Designing an antibody Fv against a DUF3558 domain-containing protein from Lentzea

Target sequence, possibly a single domain of this Lentzea protein: MSHTSRMYTRLGAVALLFALTACSTPAPPPVPAPAPKLRDLATVDACTLLAEPDFATPFTKAPEPLNEPLSCRWTIEAQSVWMSIENESLEQAKLRVRDGSELTVESRKAWWGVTNDRSSVPQTSLGVVVTELAADRVLVMTAERTPPRYDIGMVARTRSVAVVQRLFS

Starting Fv: VH: QVQLKESGPGILQPSQTLSLTCSFSGFSSYSSFIGSSWIRQPSGKGLEWLAHIKLLDRKFYNPSLKSRLKISKDTSNNQVFLKITSVDTADTATYYCVQNGGRYWGQGTSVTVSS VL: DIVLTQSPGSLAVSLGQRATISCRASESDKDGFKKAIHWYQQKPGQPPKLLIYRASNRASGIPDRFSGSGSRTDFTLTINPVEADDVATYYCQQSAKSSRTFGAGTKLEIK

The site spans several of the target's strands and the loops around them. One loop presents Pro65, Leu66, Asn67 and Glu68. The strands contribute the nonpolar Trp82 and Leu126 and the charged Arg73, Glu86 and Glu144, while Lys61, Glu88 and Arg96 add further charges.

Binder residues are marked VH or VL, and unmarked residues belong to the target. Numbering runs sequentially along each chain and follows no antibody convention. All structures and binding effects described here are inferred by computation, not measured. Each variant is compared with the parent sequence, meaning the best design so far.

The first variant changes VH serine 28 to glycine and VH serine 32 to phenylalanine, both in CDR-H1. VH Ser28 has no lasting contact with the target, and VH Ser32 only grazes Arg73. If this variant were made, would it lose grip on the target?

Prediction: No, its grip stays about the same. VH Gly28 brushes Arg118, and VH Phe32 finds no steady partner. Elsewhere, VH Tyr30 settles against Ala78 and VL Ser95 hydrogen-bonds to the Asn67 backbone, with no clear net benefit. The parent sequence is unchanged.

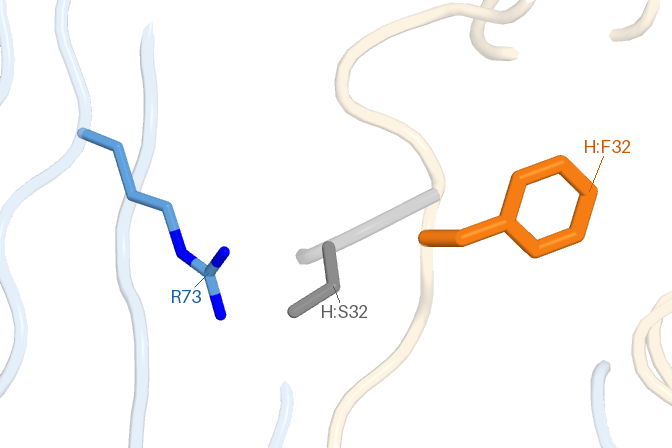
VH serine 32 to phenylalanine beside Arg73, with the old side chain in gray, the new one in orange and the target in blue. Only one of the repeated predictions is pictured each time, with dashes for its possible hydrogen bonds; the discussion ignores those that don't recur across predictions.

VH Gly102 in CDR-H3 lightly touches Asn67, while VL Asp31 in CDR-L1 rests against Ala42, near the like charge of Asp40. How is binding affected by changing VH glycine 102 to leucine and VL aspartate 31 to asparagine?

Prediction: Very negatively. The variant cannot be placed reliably on the target and is dropped. Leucine may crowd a loop that needs glycine's small size, but either substitution could be responsible.

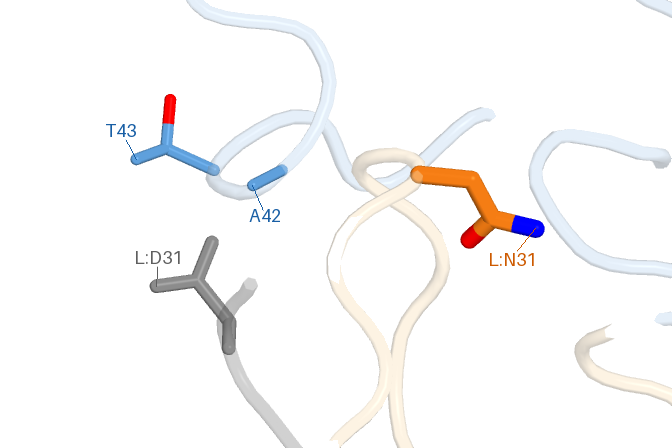
VL aspartate 31 to asparagine near Ala42 and Thr43, with the variant overlaid on the earlier design's pose.

In CDR-H2, VH Leu56 lies against Arg96, Val97 and Val128, and its backbone hydrogen-bonds to Arg96. Is the Fv a worse binder than the parent sequence after changing VH leucine 56 to threonine?

Prediction: No, it binds better. VH Thr56 keeps the backbone bond and gives up the packing. VH Arg103 gains a salt bridge to Glu64 and VL Ser95 bonds to the Asn67 backbone, while VH His52 lets go of Glu68 and VH Leu55 of Thr142. The smaller side chain may let the Fv sit more favorably, though the local contacts do not explain the gain. This variant becomes the parent sequence.

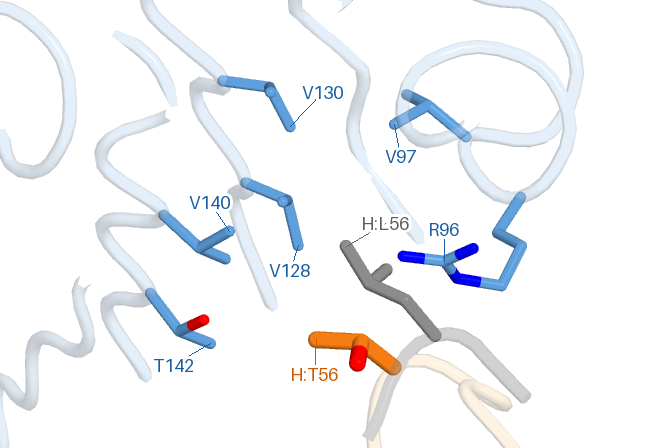
VH leucine 56 to threonine, with Arg96, Val97, Val128 and Thr142 among the target residues drawn.

VH Gly101 in CDR-H3 hydrogen-bonds to Asn67 through its backbone. Would you expect VH glycine 101 to lysine to loosen the Fv's hold?

Prediction: Yes, it loosens greatly. No dependable bound structure emerges, and glycine stays. Having no side chain, glycine probably lets the backbone approach Asn67 more closely than lysine can.

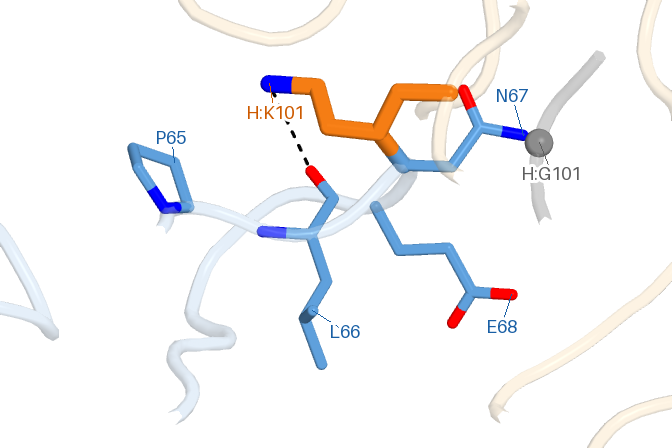
VH glycine 101 to lysine beside Pro65, Leu66, Asn67 and Glu68.

In the same CDR, VH Arg103 forms a salt bridge with Glu64 and a hydrogen bond with Asn67. Does VH arginine 103 to leucine improve binding, or is it a liability?

Prediction: It is a serious liability. The binding arrangement becomes uncertain, and the substitution is discarded. Leucine's side chain offers neither charge nor hydrogen-bond donors, which likely leaves these polar partners unsatisfied.

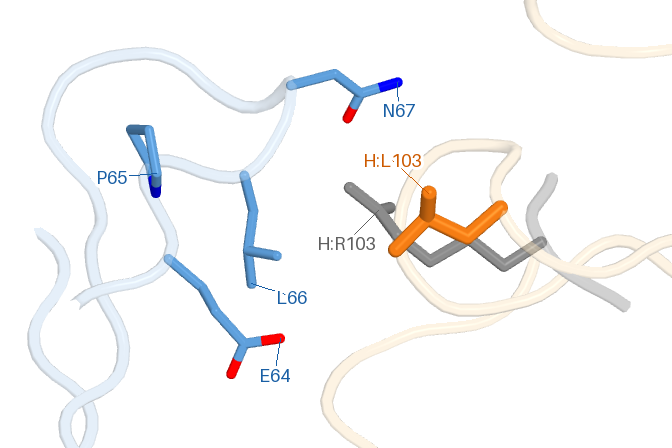
VH arginine 103 to leucine beside Glu64, Pro65, Leu66 and Asn67.

VH Arg58 in CDR-H2 forms salt bridges with Glu86 and Glu88 and hydrogen-bonds to the Asn87 backbone. It also leans on Glu88 and the similarly charged Arg96. In which direction does VH arginine 58 to asparagine push binding?

Prediction: Sharply downward. The variant has no trustworthy placement, so arginine is retained. Short, neutral asparagine cannot form the salt bridges, and their loss apparently outweighs any relief from repulsion by Arg96.

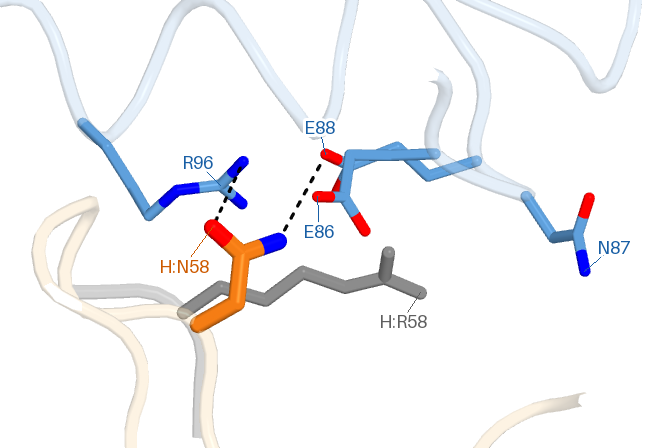
VH arginine 58 to asparagine with Glu86, Asn87, Glu88 and Arg96.

VL Arg54 in CDR-L2 lies against Asn67 and hydrogen-bonds to the backbone of Leu66 and Glu68. If the VL arginine 54 to threonine variant were made, would it lose grip?

Prediction: Yes, its grip would loosen. VL Thr54 only skims Leu66, and a new bond from VL His38 to the Asn67 backbone does not compensate. Threonine seems too short to cover this target loop, and it is not kept.

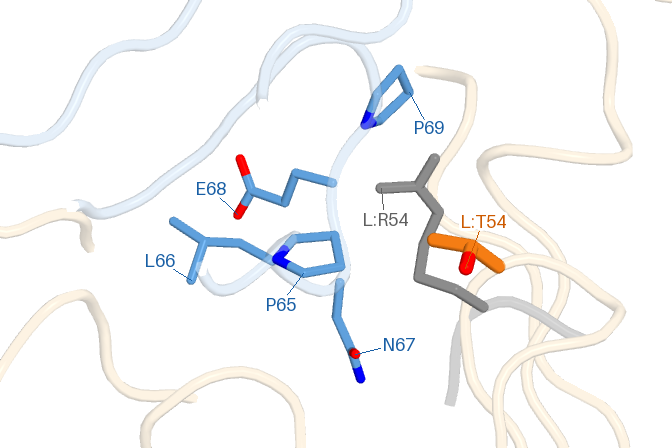
VL arginine 54 to threonine beside the target loop from Pro65 to Pro69.

The parent sequence thus still has VL Arg54 against Asn67, bonded to the neighboring backbone. How is binding affected by VL arginine 54 to methionine?

Prediction: Positively. VL Met54 lies along Leu66, Asn67 and Glu68, and VL His38 again bonds to the Asn67 backbone. Since that bond also appears with threonine, methionine's long, flexible side chain is the likelier source of the gain. Reach and packing seem to matter more here than charge. Methionine joins the parent sequence.

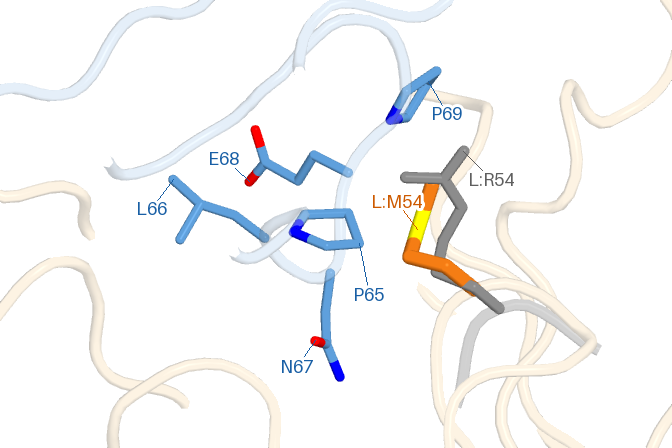
VL arginine 54 to methionine beside the target loop from Pro65 to Pro69.

VH Ser29 in CDR-H1 touches Glu144 and hydrogen-bonds to it. Is the Fv a worse binder after changing VH serine 29 to leucine?

Prediction: No, it binds about the same. VH Leu29 has no stable partner, but VH Tyr30 now meets Thr124, and VH Phe33 meets Leu66 and Trp82. VL His38 loses its bond to the Asn67 backbone, and VL Tyr53 leaves Pro65. These shifts may cancel out, and the parent sequence stands.

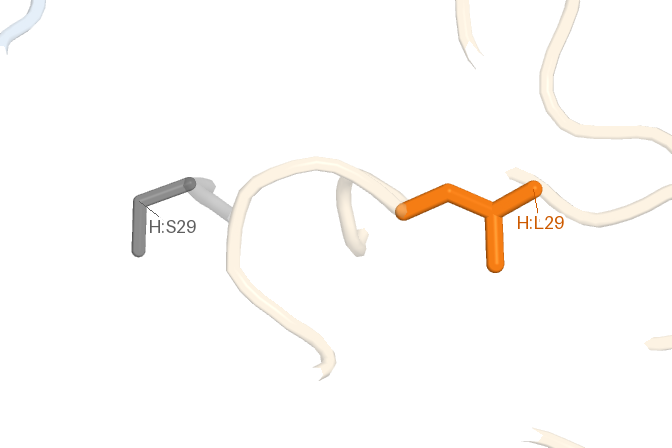
VH serine 29 to leucine, with the old binder overlaid on the new pose and no target residue near enough to draw.

Also in CDR-H1, VH Phe27 makes only glancing contact with Ser120. Would you expect VH phenylalanine 27 to asparagine to loosen the hold?

Prediction: Yes, it loosens. VH Asn27 makes no lasting contact, and VH Arg58 gains packing against Glu86, so the contacts explain little. The aromatic ring may help support the shape of its own loop. Phenylalanine stays.

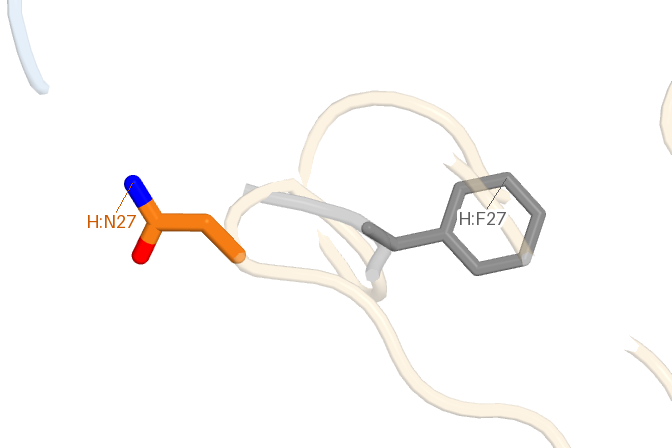
VH phenylalanine 27 to asparagine, with the old binder overlaid on the new pose and no target residue within drawing range.

VH Leu55 in CDR-H2 rests on Trp82 and Leu126, while VH Arg103 now hydrogen-bonds to Asn67 and the Pro65 backbone. Does pairing VH leucine 55 to arginine with VH arginine 103 to phenylalanine improve binding, or is it a liability?

Prediction: It is a major liability. VH Arg55 stays on Trp82 and gains a salt bridge to Glu144, but VH Phe103 scarcely reaches Asn67. VL His38 and VL Ser95 lose their bonds to the Asn67 backbone, the histidine switching to its side chain. Losing VH Arg103 is a plausible cause, given the earlier leucine result, but this pair cannot separate the effects. Neither substitution is kept.

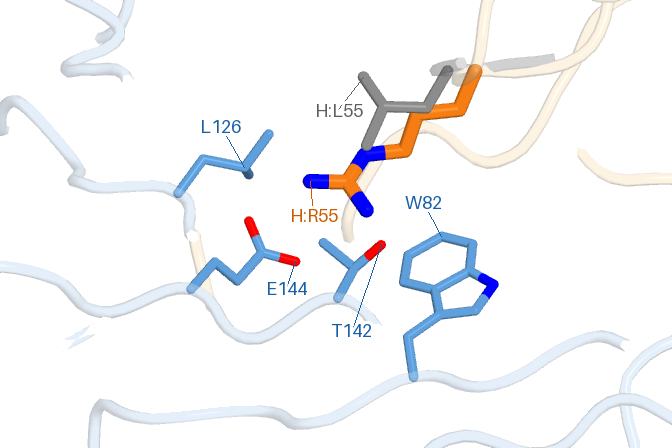
VH leucine 55 to arginine with Trp82, Leu126, Thr142 and Glu144.

VH Arg58 still bridges Glu86 and Glu88, bonds to the Asn87 backbone and leans on Arg96, while VL Asp31 just brushes Ala42. In which direction do VH arginine 58 to methionine and VL aspartate 31 to tyrosine together push binding?

Prediction: Steeply downward. No reliable complex is found, and both are set aside. Methionine has length but no charge, so the result fits a need for a cation beside the glutamates, although the tyrosine may also contribute.

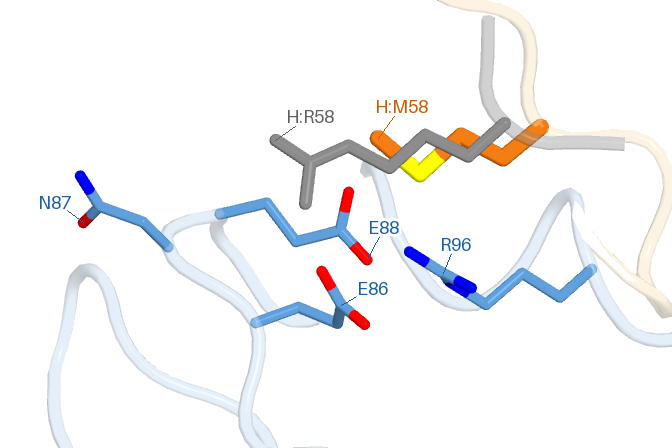
VH arginine 58 to methionine with Glu86, Asn87, Glu88 and Arg96.

VH Ser31 touches Trp82, bonds to Arg73 and Glu144 through its backbone, and also bonds to Glu144 through its hydroxyl. VH Lys54 forms salt bridges with Glu68 and Glu86. If a variant with VH serine 31 to aspartate and VH lysine 54 to arginine were made, would it lose grip?

Prediction: No, its grip would tighten. VH Asp31 trades serine's contacts for salt bridges to Lys61 and Arg73. VH Arg54 keeps lysine's bridges and adds packing against Trp82 and Glu86, as suits its broad, flat tip. VH Ser29 gains contacts with Ala78 and Thr146, and the VH Tyr30 backbone bonds to Lys61, while VH Leu55 leaves Trp82. Charge matching and added packing could each help, but neither is tested alone. Both substitutions enter the parent sequence.

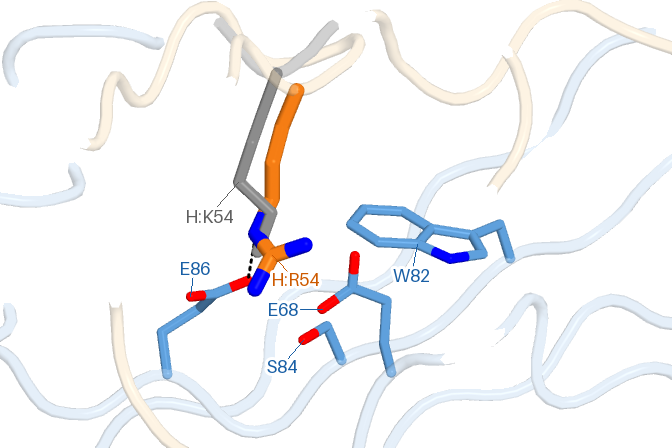
VH lysine 54 to arginine with Glu68, Trp82, Ser84 and Glu86.

VH Gly35 has no regular target contact, and VH Leu55 now only grazes Leu126 and Thr142. How is binding affected by VH glycine 35 to valine together with VH leucine 55 to phenylalanine?

Prediction: Very negatively. VH Phe55 presses against Trp82, Arg118, Leu126 and Thr142, while VH Val35 finds no steady partner. VH Ser29 loses its contacts with Ala78 and Thr146, suggesting that the added bulk shifts CDR-H1. The pair is dropped.

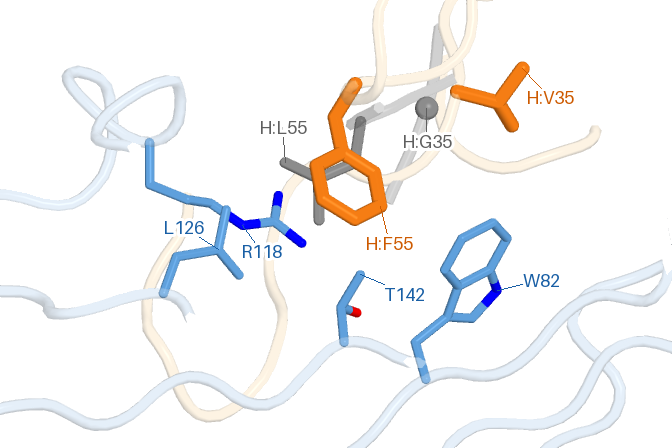
VH leucine 55 to phenylalanine and VH glycine 35 to valine, with Trp82, Arg118, Leu126 and Thr142.

Back in the parent sequence, VH Leu55 sits at the edge of Leu126 and Thr142. Is the Fv a worse binder after VH leucine 55 to phenylalanine alone?

Prediction: Yes, it binds worse. The ring meets Trp82 and Thr142, but VH Ser29 loses its bonds to Thr146, the VH Ser32 backbone releases Arg73, and VH Arg103 approaches that same positive residue. Local packing seems to come at the expense of polar contacts elsewhere. The loss is smaller than for the pair, suggesting that VH Val35 carries a cost of its own. Leucine stays.

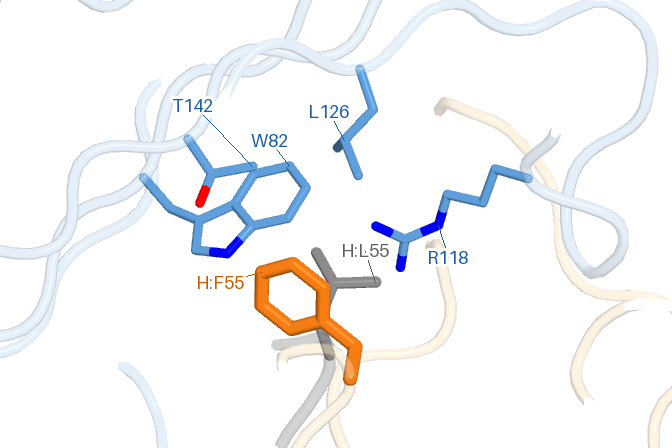
VH leucine 55 to phenylalanine with Trp82, Arg118, Leu126 and Thr142.

VH Arg103 now rests against Leu66 and hydrogen-bonds to Asn67. Would you expect VH arginine 103 to tyrosine to loosen the hold?

Prediction: Yes, it loosens greatly. VH Tyr103 keeps the Leu66 contact but lacks the bond to Asn67. Arginine makes that bond in every parent sequence even as its other partners change, so its loss probably matters. Tyrosine is not adopted.

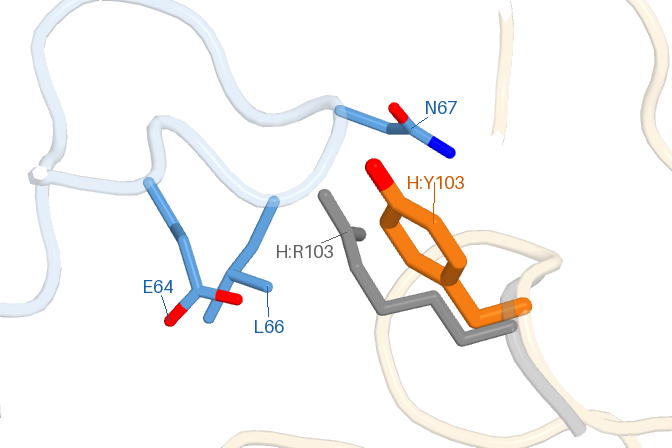
VH arginine 103 to tyrosine with Glu64, Leu66 and Asn67.

The best design overall combines VH serine 31 to aspartate, VH lysine 54 to arginine, VH leucine 56 to threonine and VL arginine 54 to methionine. It is predicted to bind far better than the starting Fv, and its interface is modelled with confidence.

Final Fv: VH: QVQLKESGPGILQPSQTLSLTCSFSGFSSYDSFIGSSWIRQPSGKGLEWLAHIRLTDRKFYNPSLKSRLKISKDTSNNQVFLKITSVDTADTATYYCVQNGGRYWGQGTSVTVSS VL: DIVLTQSPGSLAVSLGQRATISCRASESDKDGFKKAIHWYQQKPGQPPKLLIYMASNRASGIPDRFSGSGSRTDFTLTINPVEADDVATYYCQQSAKSSRTFGAGTKLEIK

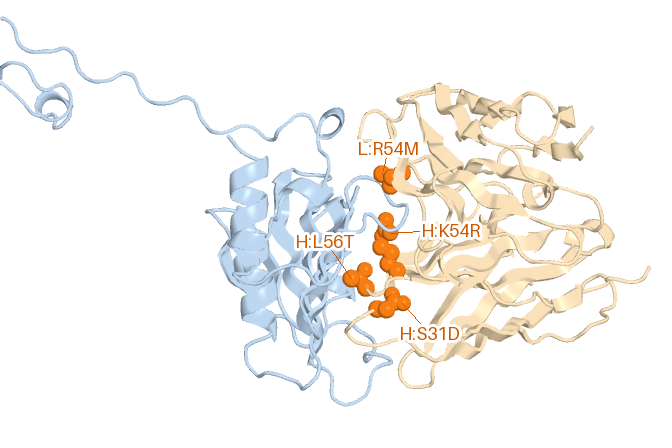
The whole final complex, with the target in pale blue, the binder in pale orange and side chains that differ from the start as orange spheres.

The predictions favor a binder that surrounds the target's Asn67 with hydrogen bonds, from VH Gly101, VH Arg103, VL His38 and VL Ser95. They favor keeping glycine at VH 101 and arginine at VH 103, with a long, nonpolar methionine at VL 54 lying against the same loop.

They also favor matched charges. VH Arg58 serves Glu86 and Glu88, VH Arg54 serves Glu68 and Glu86, and VL Arg100 pairs with Glu68. An acidic VH Asp31 faces Lys61 and Arg73, though its benefit is seen only together with VH Arg54. Threonine is preferred over leucine at VH 56, and leucine over phenylalanine at VH 55.

The predictions argue against neutral replacements for VH Arg58 or VH Arg103, a short side chain at VL 54 and asparagine in place of VH Phe27. Added bulk is disfavored at VH Gly101, probably at VH Gly35 and possibly at VH Gly102. Extra packing in one place is a poor trade when it disturbs polar contacts in another.